The target was the Chlamydia UPF0235 protein CPn_0497/CP_0257/CPj0497/CpB0517.

Target sequence: MDDSWILEVKVTPKAKENKIVGFDGQALKVRVTEPPEKGKANDAVISLLAKALSLPKRDVTLIAGETSRKKKFLLPNRVQDIIFSLHIDV

Starting antibody Fv, with heavy (HC) and light (LC) chains each numbered sequentially: VH: QVQLQQWGAGLLKPSETLSLTCAVYGGSVRTSLWSWIRQPPGKGLEWIGEIYDSVVINYNPSLKSRVTMSVDTSKNQFSLKVSSVTAADTAVYFCARVDVNDDYFDVWGKGTTVTVSS VL: QSVLTQPPSASGTPGQRVSISCSGSSSNSGIVSVWWYQQLPGTAPKLLIFNNDERPSGVPDRFSGSKSGTSASLAISGLRSEDEADYYCAAMVNRDGTRVFGTGTKVTVL

Structure prediction before any mutation:
Amino acid sequence: MDDSWILEVKVTPKAKENKIVGFDGQALKVRVTEPPEKGKANDAVISLLAKALSLPKRDVTLIAGETSRKKKFLLPNRVQDIIFSLHIDV
Amino acid sequence: QVQLQQWGAGLLKPSETLSLTCAVYGGSVRTSLWSWIRQPPGKGLEWIGEIYDSVVINYNPSLKSRVTMSVDTSKNQFSLKVSSVTAADTAVYFCARVDVNDDYFDVWGKGTTVTVSS
Amino acid sequence: QSVLTQPPSASGTPGQRVSISCSGSSSNSGIVSVWWYQQLPGTAPKLLIFNNDERPSGVPDRFSGSKSGTSASLAISGLRSEDEADYYCAAMVNRDGTRVFGTGTKVTVL
Repeated sequence: MDDSWILEVKVTPKAKENKIVGFDGQALKVRVTEPPEKGKANDAVISLLAKALSLPKRDVTLIAGETSRKKKFLLPNRVQDIIFSLHIDV
Repeated sequence: QVQLQQWGAGLLKPSETLSLTCAVYGGSVRTSLWSWIRQPPGKGLEWIGEIYDSVVINYNPSLKSRVTMSVDTSKNQFSLKVSSVTAADTAVYFCARVDVNDDYFDVWGKGTTVTVSS
Repeated sequence: QSVLTQPPSASGTPGQRVSISCSGSSSNSGIVSVWWYQQLPGTAPKLLIFNNDERPSGVPDRFSGSKSGTSASLAISGLRSEDEADYYCAAMVNRDGTRVFGTGTKVTVL
């Protein structure tokens, strides 16, 4: 019975490292080294989230903000607890 | 430019199932976020739930046990069912598109009046 | 139970400023952003303000929004007869995407 959930992510491209920073309000702040052009930052964010959540990349779906720093991803509900724990570790 | 056209049965008896349909014109029902909102006569707006590309995101907790939303991609439509209706379900029901970026209802249907006899 | 409370009514004469409050319940306050909708009689609601204070294209600048804590406000400056409508705030409560509308305010232009 695993519905999906929408996660808001604020992305900093061209950063020094790929890192999940933590929550700022309802948005998860994420840094990636890739530039924003041609979906490179998007692919880096997808890879970073998939790795952190132990998901295949196909289960991390960008649904809004393809060209914006504010992005929305569709994720399985089963990883919701994992995402919120990332806030505490930062 | 997206337009929504909605329909469904307007008069129900208690215990029946309300069923409403919303057709999407000028856009695809896929890869978009859709919602239903209702408004009892003379009262305020009540959000019912939302669905993305055939995946239910959430329902209003007060209605969750009785509500089902679905998408028919072949017809470019989305639908609402509310089971076991009572007079409290009498309302105008609106379908709407949600702007996924800024989370507002940016396109609305014109509403369907549903009356549940007492 | 999350509730967004608004005054049931507000009124003013043409040219006046009218403000409508929207207050969150203390029992479930995950409210970060507030939206405002105008509903003219017999019509679907129309967006006036999103993200607390942002105005979509086509909405006059006499409509403005603000937020402080769990309380938000819509102001209508230079009140006009066509502003006579119902006004609803809305917010997302909890991170699960639950949406709540405010109780609604009827604005009357005297």

The structures and binding effects described here were model predictions, and experiments might show something different.

## Step 1: HC position 52

The first entry was HC Tyr52Arg, and the verdict was impaired predicted binding. In the starting design, which remained the reference, this CDR-H2 tyrosine lay against target Ile63 and Leu74. The arginine variant could not be placed reliably, but a charged side chain plausibly suited that hydrophobic patch less well.

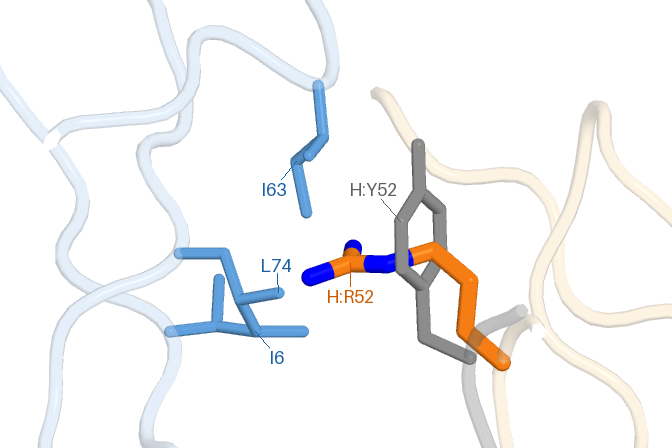
HC Tyr52Arg laid onto the earlier pose, with the old side chain gray, the new one orange, and target Ile6, Ile63 and Leu74 blue. Each close-up shows one of several predicted models, with close polar atoms joined by dashes; the text counts only contacts that most of the models share.

## Step 2: HC 33 and 101, LC 95

Consider HC Leu33Trp + HC Asn101Leu + LC Arg95Phe, which worsened modelled binding. HC Leu33 had touched target Ile6, HC Asn101 had hydrogen-bonded to target Gly65 and Lys70, and LC Arg95 had met target Phe23, Gly25 and Phe84. The variant's pose was uncertain, and no single substitution could be blamed.

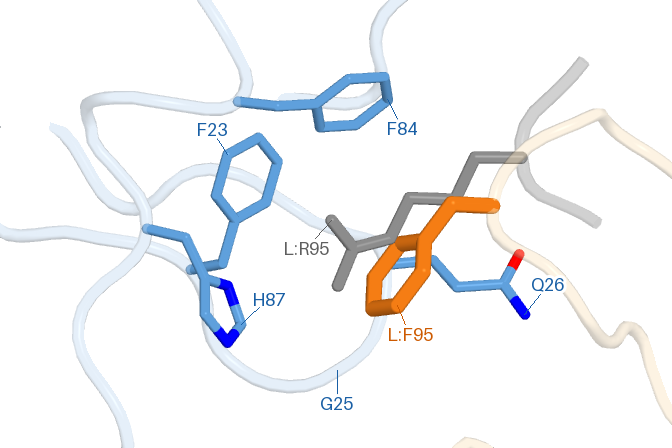
LC Arg95Phe with target Phe23, Gly25, Gln26 and Phe84.

## Step 3: HC position 101

As I read it, HC Asn101Leu alone was a large predicted gain, and it became the reference. This CDR-H3 residue gave up its hydrogen bond to the target Gly65 backbone and packed against target Ala64, Gly65 and Lys70. Its backbone still bonded to target Lys70 and now also to Lys72, while the LC Met92 backbone bonded to target Gln26. Leucine probably seated the loop better against the target's strands. The loss in step 2 thus appeared to involve one or both of its companions.

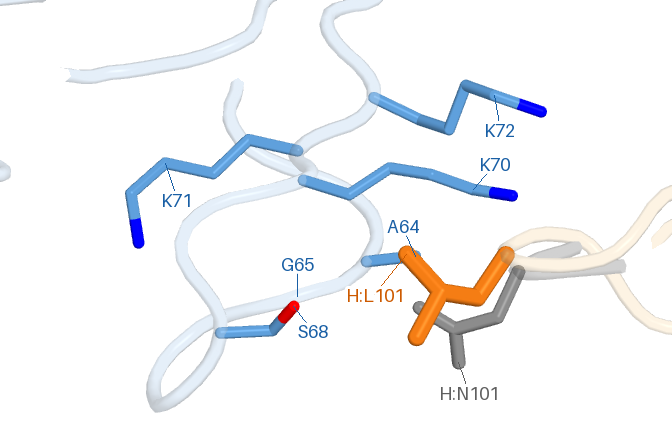
HC Asn101Leu with target Ala64, Gly65, Lys70 and Lys72.

## Step 4: HC position 101

For HC Leu101Asp, predicted binding deteriorated sharply. No reliable pose emerged to compare with leucine's packing on target Ala64, Gly65 and Lys70. Despite the nearby lysines, the position seemed to favor nonpolar surface over negative charge.

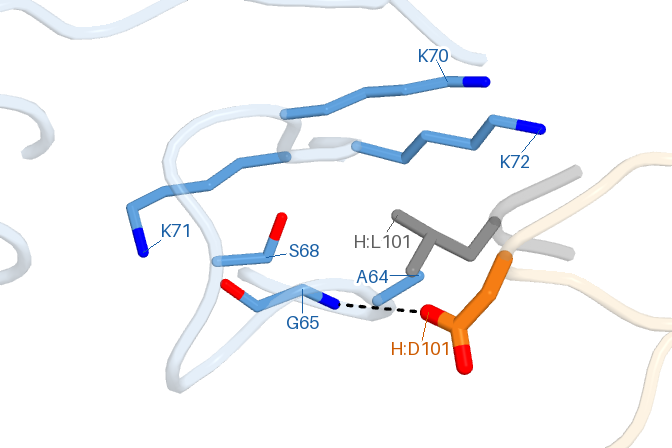
HC Leu101Asp with target Ala64, Gly65, Lys70 and Lys72.

## Step 5: HC 55, 58 and 100

The verdict on HC Val55Asn + HC Asn58His + HC Val100Phe was severely impaired computed binding. HC Asn55 added a hydrogen bond to target Ser4, and HC His58 lost a marginal contact with target Asp2. HC Phe100 retained valine's contacts except the packing on target Lys72. The ring may have been too bulky, but its effect was not isolated.

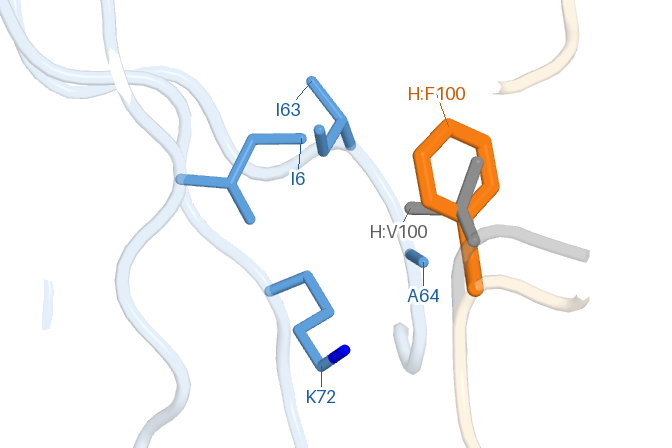
HC Val100Phe with target Ile6, Ile63, Ala64 and Lys72.

## Step 6: LC position 29

Take LC Ser29Ile, which left predicted binding about the same and was not kept. Neither side chain held a lasting contact with the target. Target Gln26 exchanged its bond to LC Met92 for contacts with LC Ile31, Val32 and Ser33, without evident benefit.

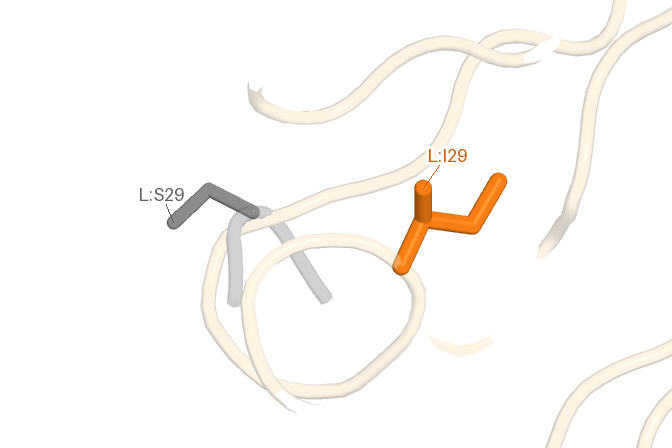
LC Ser29Ile, with the old binder laid onto the new pose and no target residue near enough to draw.

## Step 7: LC position 32

To my eye, LC Val32Phe was a gain for modelled binding, and it joined the reference. Valine had only grazed target Gly25 and Gln26, whereas phenylalanine packed against both. Its longer reach toward this loop apparently outweighed losing the HC Ile57 contact with target Ser4 and the LC Met92 bond to target Gln26.

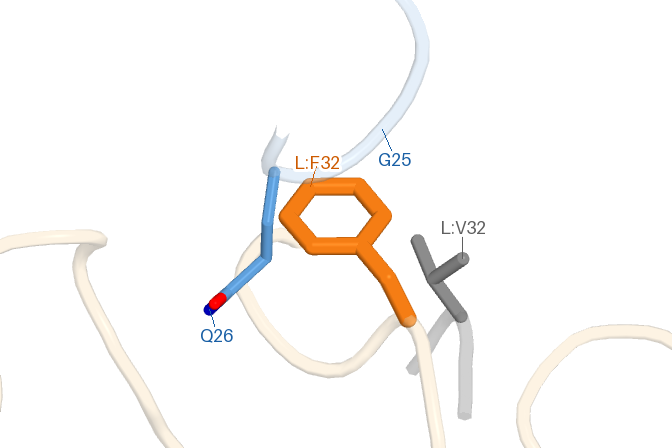
LC Val32Phe with target Gly25 and Gln26.

## Step 8: HC position 33

With HC Leu33Thr, binding was expected to weaken. The shorter, more polar threonine lost leucine's contact with target Ile6, and HC Ile57 also came away from that residue. HC Tyr52 picked up target Ile6, and HC Val55 gained contacts with target Ser4 and Leu74, but these seemingly did not compensate.

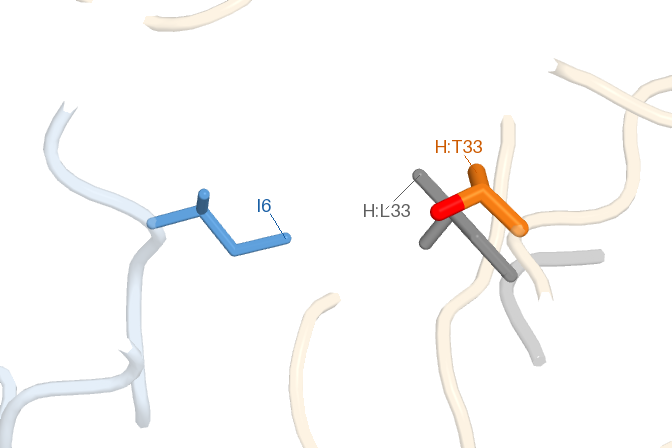
HC Leu33Thr with target Ile6.

## Step 9: HC position 56

The entry for HC Val56Gln came back as a poorer predicted binder. Valine had brushed target Asp3 and Ser4. Glutamine packed against target Met1 and formed a backbone hydrogen bond with target Ser4, which HC Ile57 also touched again. These added contacts did not explain the loss.

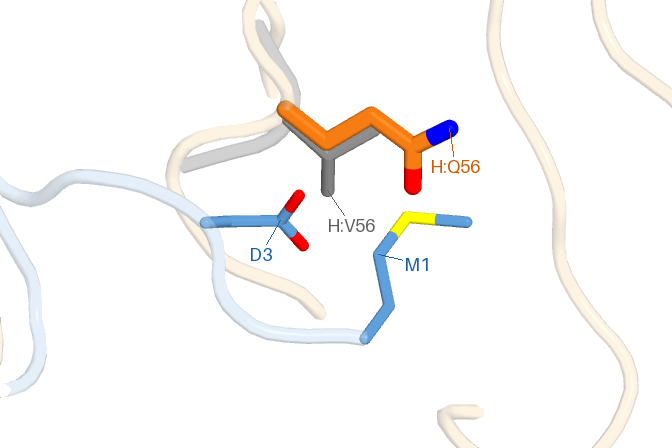
HC Val56Gln with target Met1 and Asp3.

## Step 10: HC 31, LC 33 and 96

Consider HC Thr31Asn + LC Ser33Asn + LC Asp96Val, which improved computed binding and was carried forward whole. HC 31 and LC 33 had no stable target contact before or after. LC Asp96 had skimmed target Gln80, while valine rested against target Phe84. That hydrophobic contact was a possible contributor, though the substitutions were not separated. The LC Asn94 backbone also gained a bond to target Gln26.

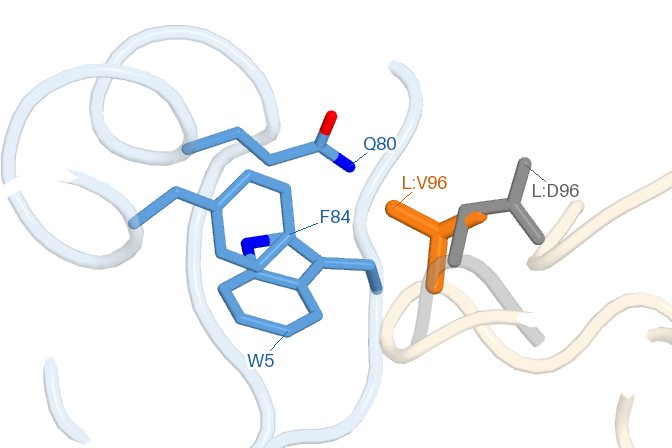
LC Asp96Val with target Trp5, Gln80 and Phe84.

## Step 11: HC 55, 100 and 103

I saw HC Val55Asn + HC Val100Tyr + HC Asp103Asn as a large loss for predicted binding. HC Asn55 again bonded to target Ser4, but HC Tyr100 lost packing on target Ile63 and Lys72. At HC 103, the salt bridge to target Lys72 became a hydrogen bond. HC Leu101 also lost its packing on target Lys70 and its bond to Lys72. A disturbed CDR-H3 was a likely cause, although HC Val55Asn, shared with step 5, could not be cleared.

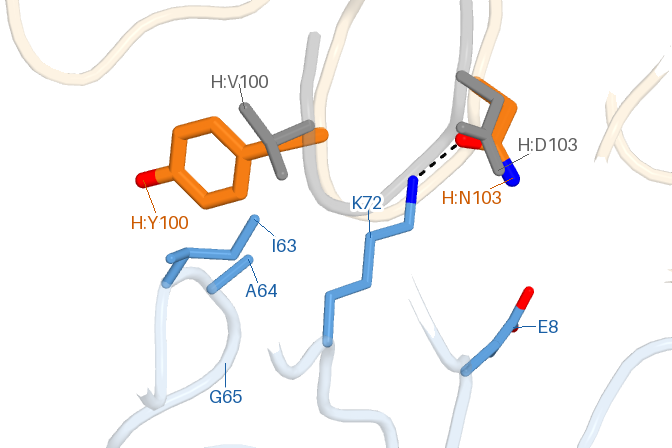
HC Val100Tyr + HC Asp103Asn with target Glu8, Ile63, Ala64 and Lys72.

## Step 12: HC 56 and 100, LC 95

For HC Val56Pro + HC Val100Ile + LC Arg95Tyr, modelled binding was essentially unchanged, and the reference stood. HC Pro56 stayed peripheral, and HC Ile100 reproduced the contacts of the similarly branched valine. LC Tyr95 kept arginine's packing on target Phe23 and Phe84 and its bond to the Gly25 backbone, adding contact with target Gln26. Positive charge therefore seemed dispensable there.

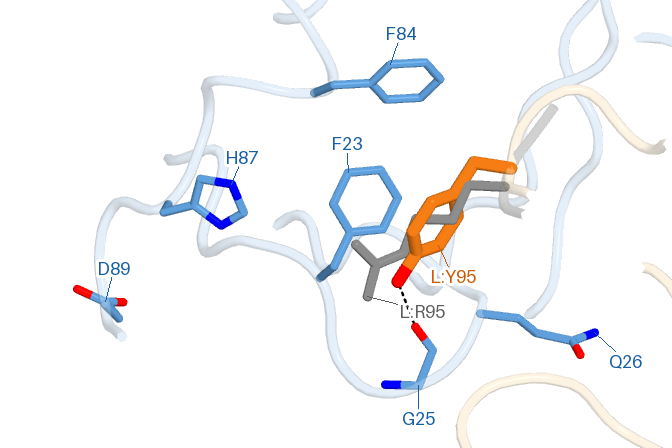
LC Arg95Tyr with target Phe23, Gly25, Gln26 and Phe84.

## Step 13: LC position 96

The verdict on LC Val96Ala was an equivalent predicted binder, so valine stayed. Alanine only grazed target Gln80 and Phe84. This suggested that valine's packing on target Phe84 was not the main source of the gain in step 10.

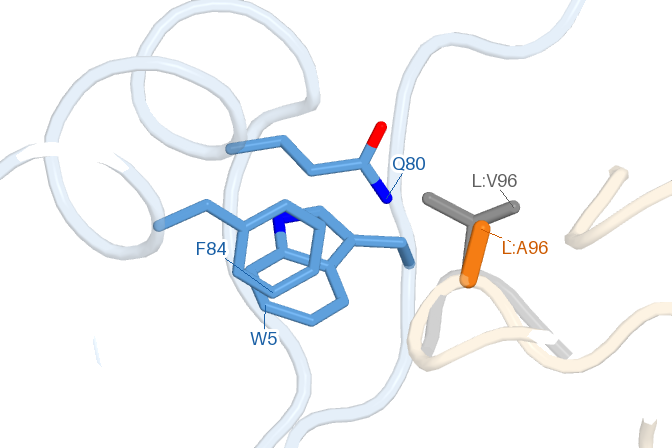
LC Val96Ala with target Trp5, Gln80 and Phe84.

## Step 14: HC position 56

Take HC Val56Leu, which made little difference to computed binding and was not adopted. Leucine turned marginal contacts into packing against target Ser4, Trp5, Ile6 and Leu74, and HC Val55 gained a backbone bond to target Ser4. HC Ile57 lost target Ile6, perhaps offsetting those additions.

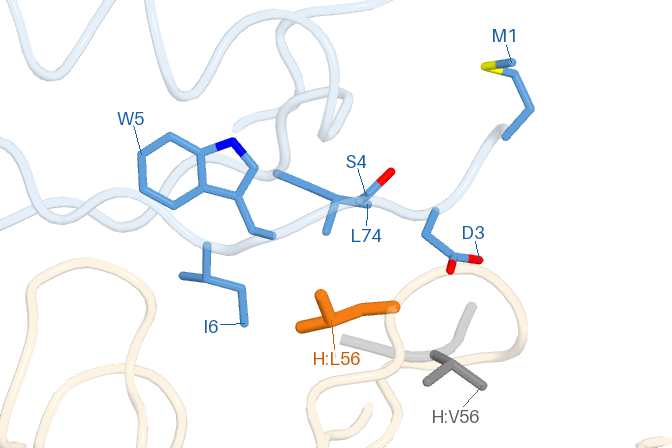
HC Val56Leu with target Ser4, Trp5, Ile6 and Leu74.

## Step 15: HC position 55

As I saw it, HC Val55Ile was a non-event for predicted binding, and valine was retained. Both residues sat against target Ser4, and the extra carbon found no new partner.

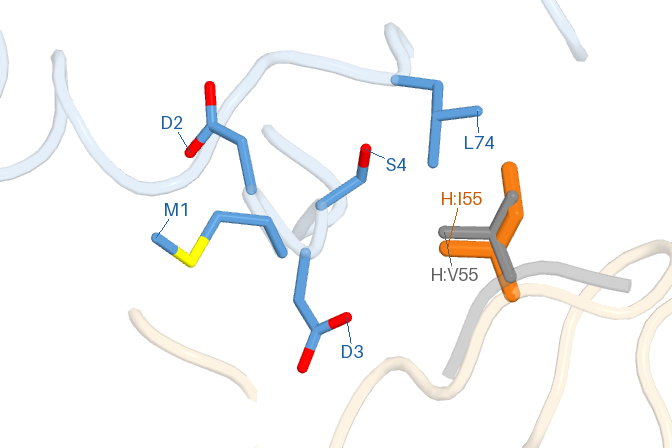
HC Val55Ile with target Asp3, Ser4 and Leu74.

## Step 16: LC position 30

For LC Gly30His, binding was predicted to hold steady, leaving the reference in place. Glycine had scarcely reached target Gly25 and histidine made no lasting contact, so little seemed to depend on this position.

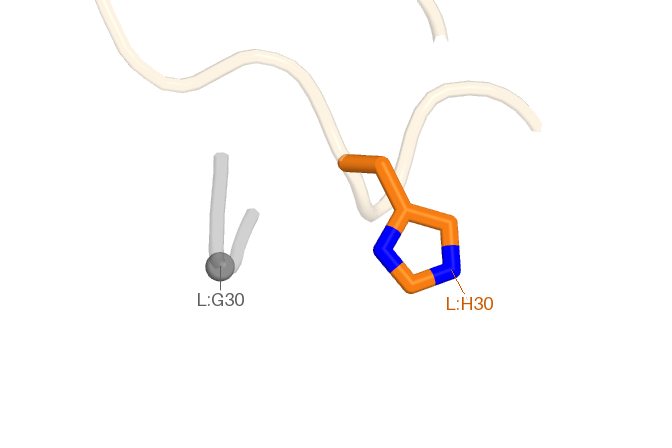
LC Gly30His, with the old binder laid onto the new pose and no target residue within drawing range.

## Step 17: HC 33, 54 and 101

The entry for HC Leu33Phe + HC Ser54Trp + HC Leu101Glu was a far poorer modelled binder. HC Phe33 still touched target Ile6, and HC 54 engaged the target with neither side chain. HC Glu101 bonded to the target Gly65 backbone but lost leucine's contacts with target Lys70, while HC Val100 stopped packing on target Lys72. This fitted the poor showing of an acid in step 4, without isolating glutamate as the cause.

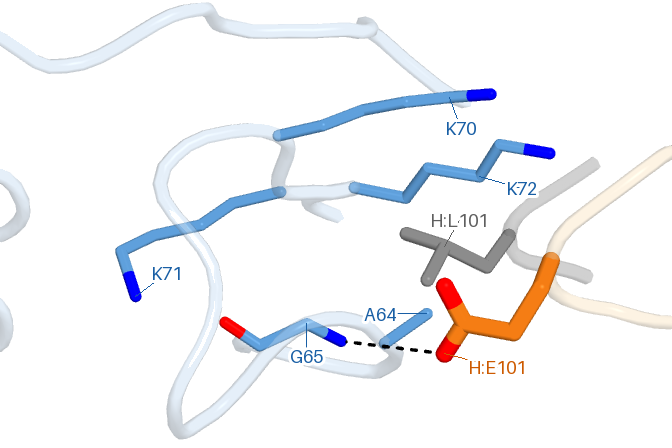
HC Leu101Glu with target Ala64, Gly65, Lys70 and Lys72.

## What the predictions favored

The best design was the step 10 reference, predicted to bind far better than the start. It carried HC Thr31Asn + HC Asn101Leu + LC Val32Phe + LC Ser33Asn + LC Asp96Val.

Final sequence: VH: QVQLQQWGAGLLKPSETLSLTCAVYGGSVRNSLWSWIRQPPGKGLEWIGEIYDSVVINYNPSLKSRVTMSVDTSKNQFSLKVSSVTAADTAVYFCARVDVLDDYFDVWGKGTTVTVSS VL: QSVLTQPPSASGTPGQRVSISCSGSSSNSGIFNVWWYQQLPGTAPKLLIFNNDERPSGVPDRFSGSKSGTSASLAISGLRSEDEADYYCAAMVNRVGTRVFGTGTKVTVL

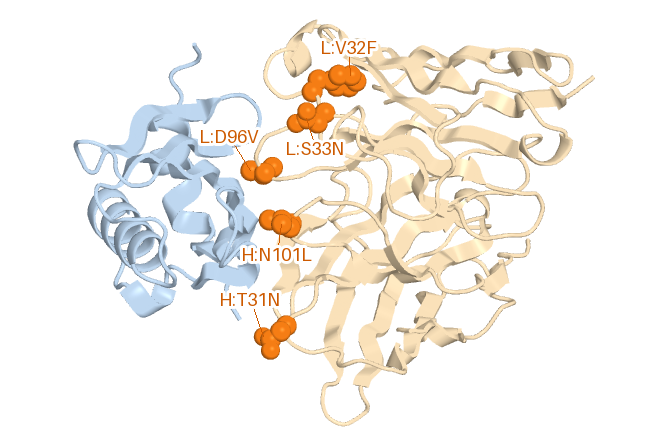
The final complex, with the target pale blue, the binder pale orange, and side chains that differ from the start as orange spheres.

The predictions favored a CDR-H3 that combined aliphatic packing with backbone hydrogen bonds around target Ile63, Ala64, Lys70 and Lys72. Leucine at HC 101 was the clearest preference, alongside valine or probably isoleucine at HC 100. HC Asp102 and Asp103 supplied salt bridges to target Lys70 and Lys72, respectively. HC Leu33 and Ile57 covered target Ile6, and HC Tyr52 covered target Ile63.

LC 95 appeared to suit a side chain that could both pack against target Phe23 and Phe84 and donate a hydrogen bond, as arginine and tyrosine did. Phenylalanine was favored at LC 32, although its packing was not among the final model's main contacts. LC 29 and 30 tolerated the substitutions tried, while HC 55, HC 56 and LC 96 accepted aliphatic swaps.

The predictions argued against aspartate at HC 101, arginine at HC 52, threonine at HC 33 and glutamine at HC 56. Aromatics at HC 33 or 100, asparagine at HC 55 or 103, and glutamate at HC 101 were also suspect, though only from combined substitutions.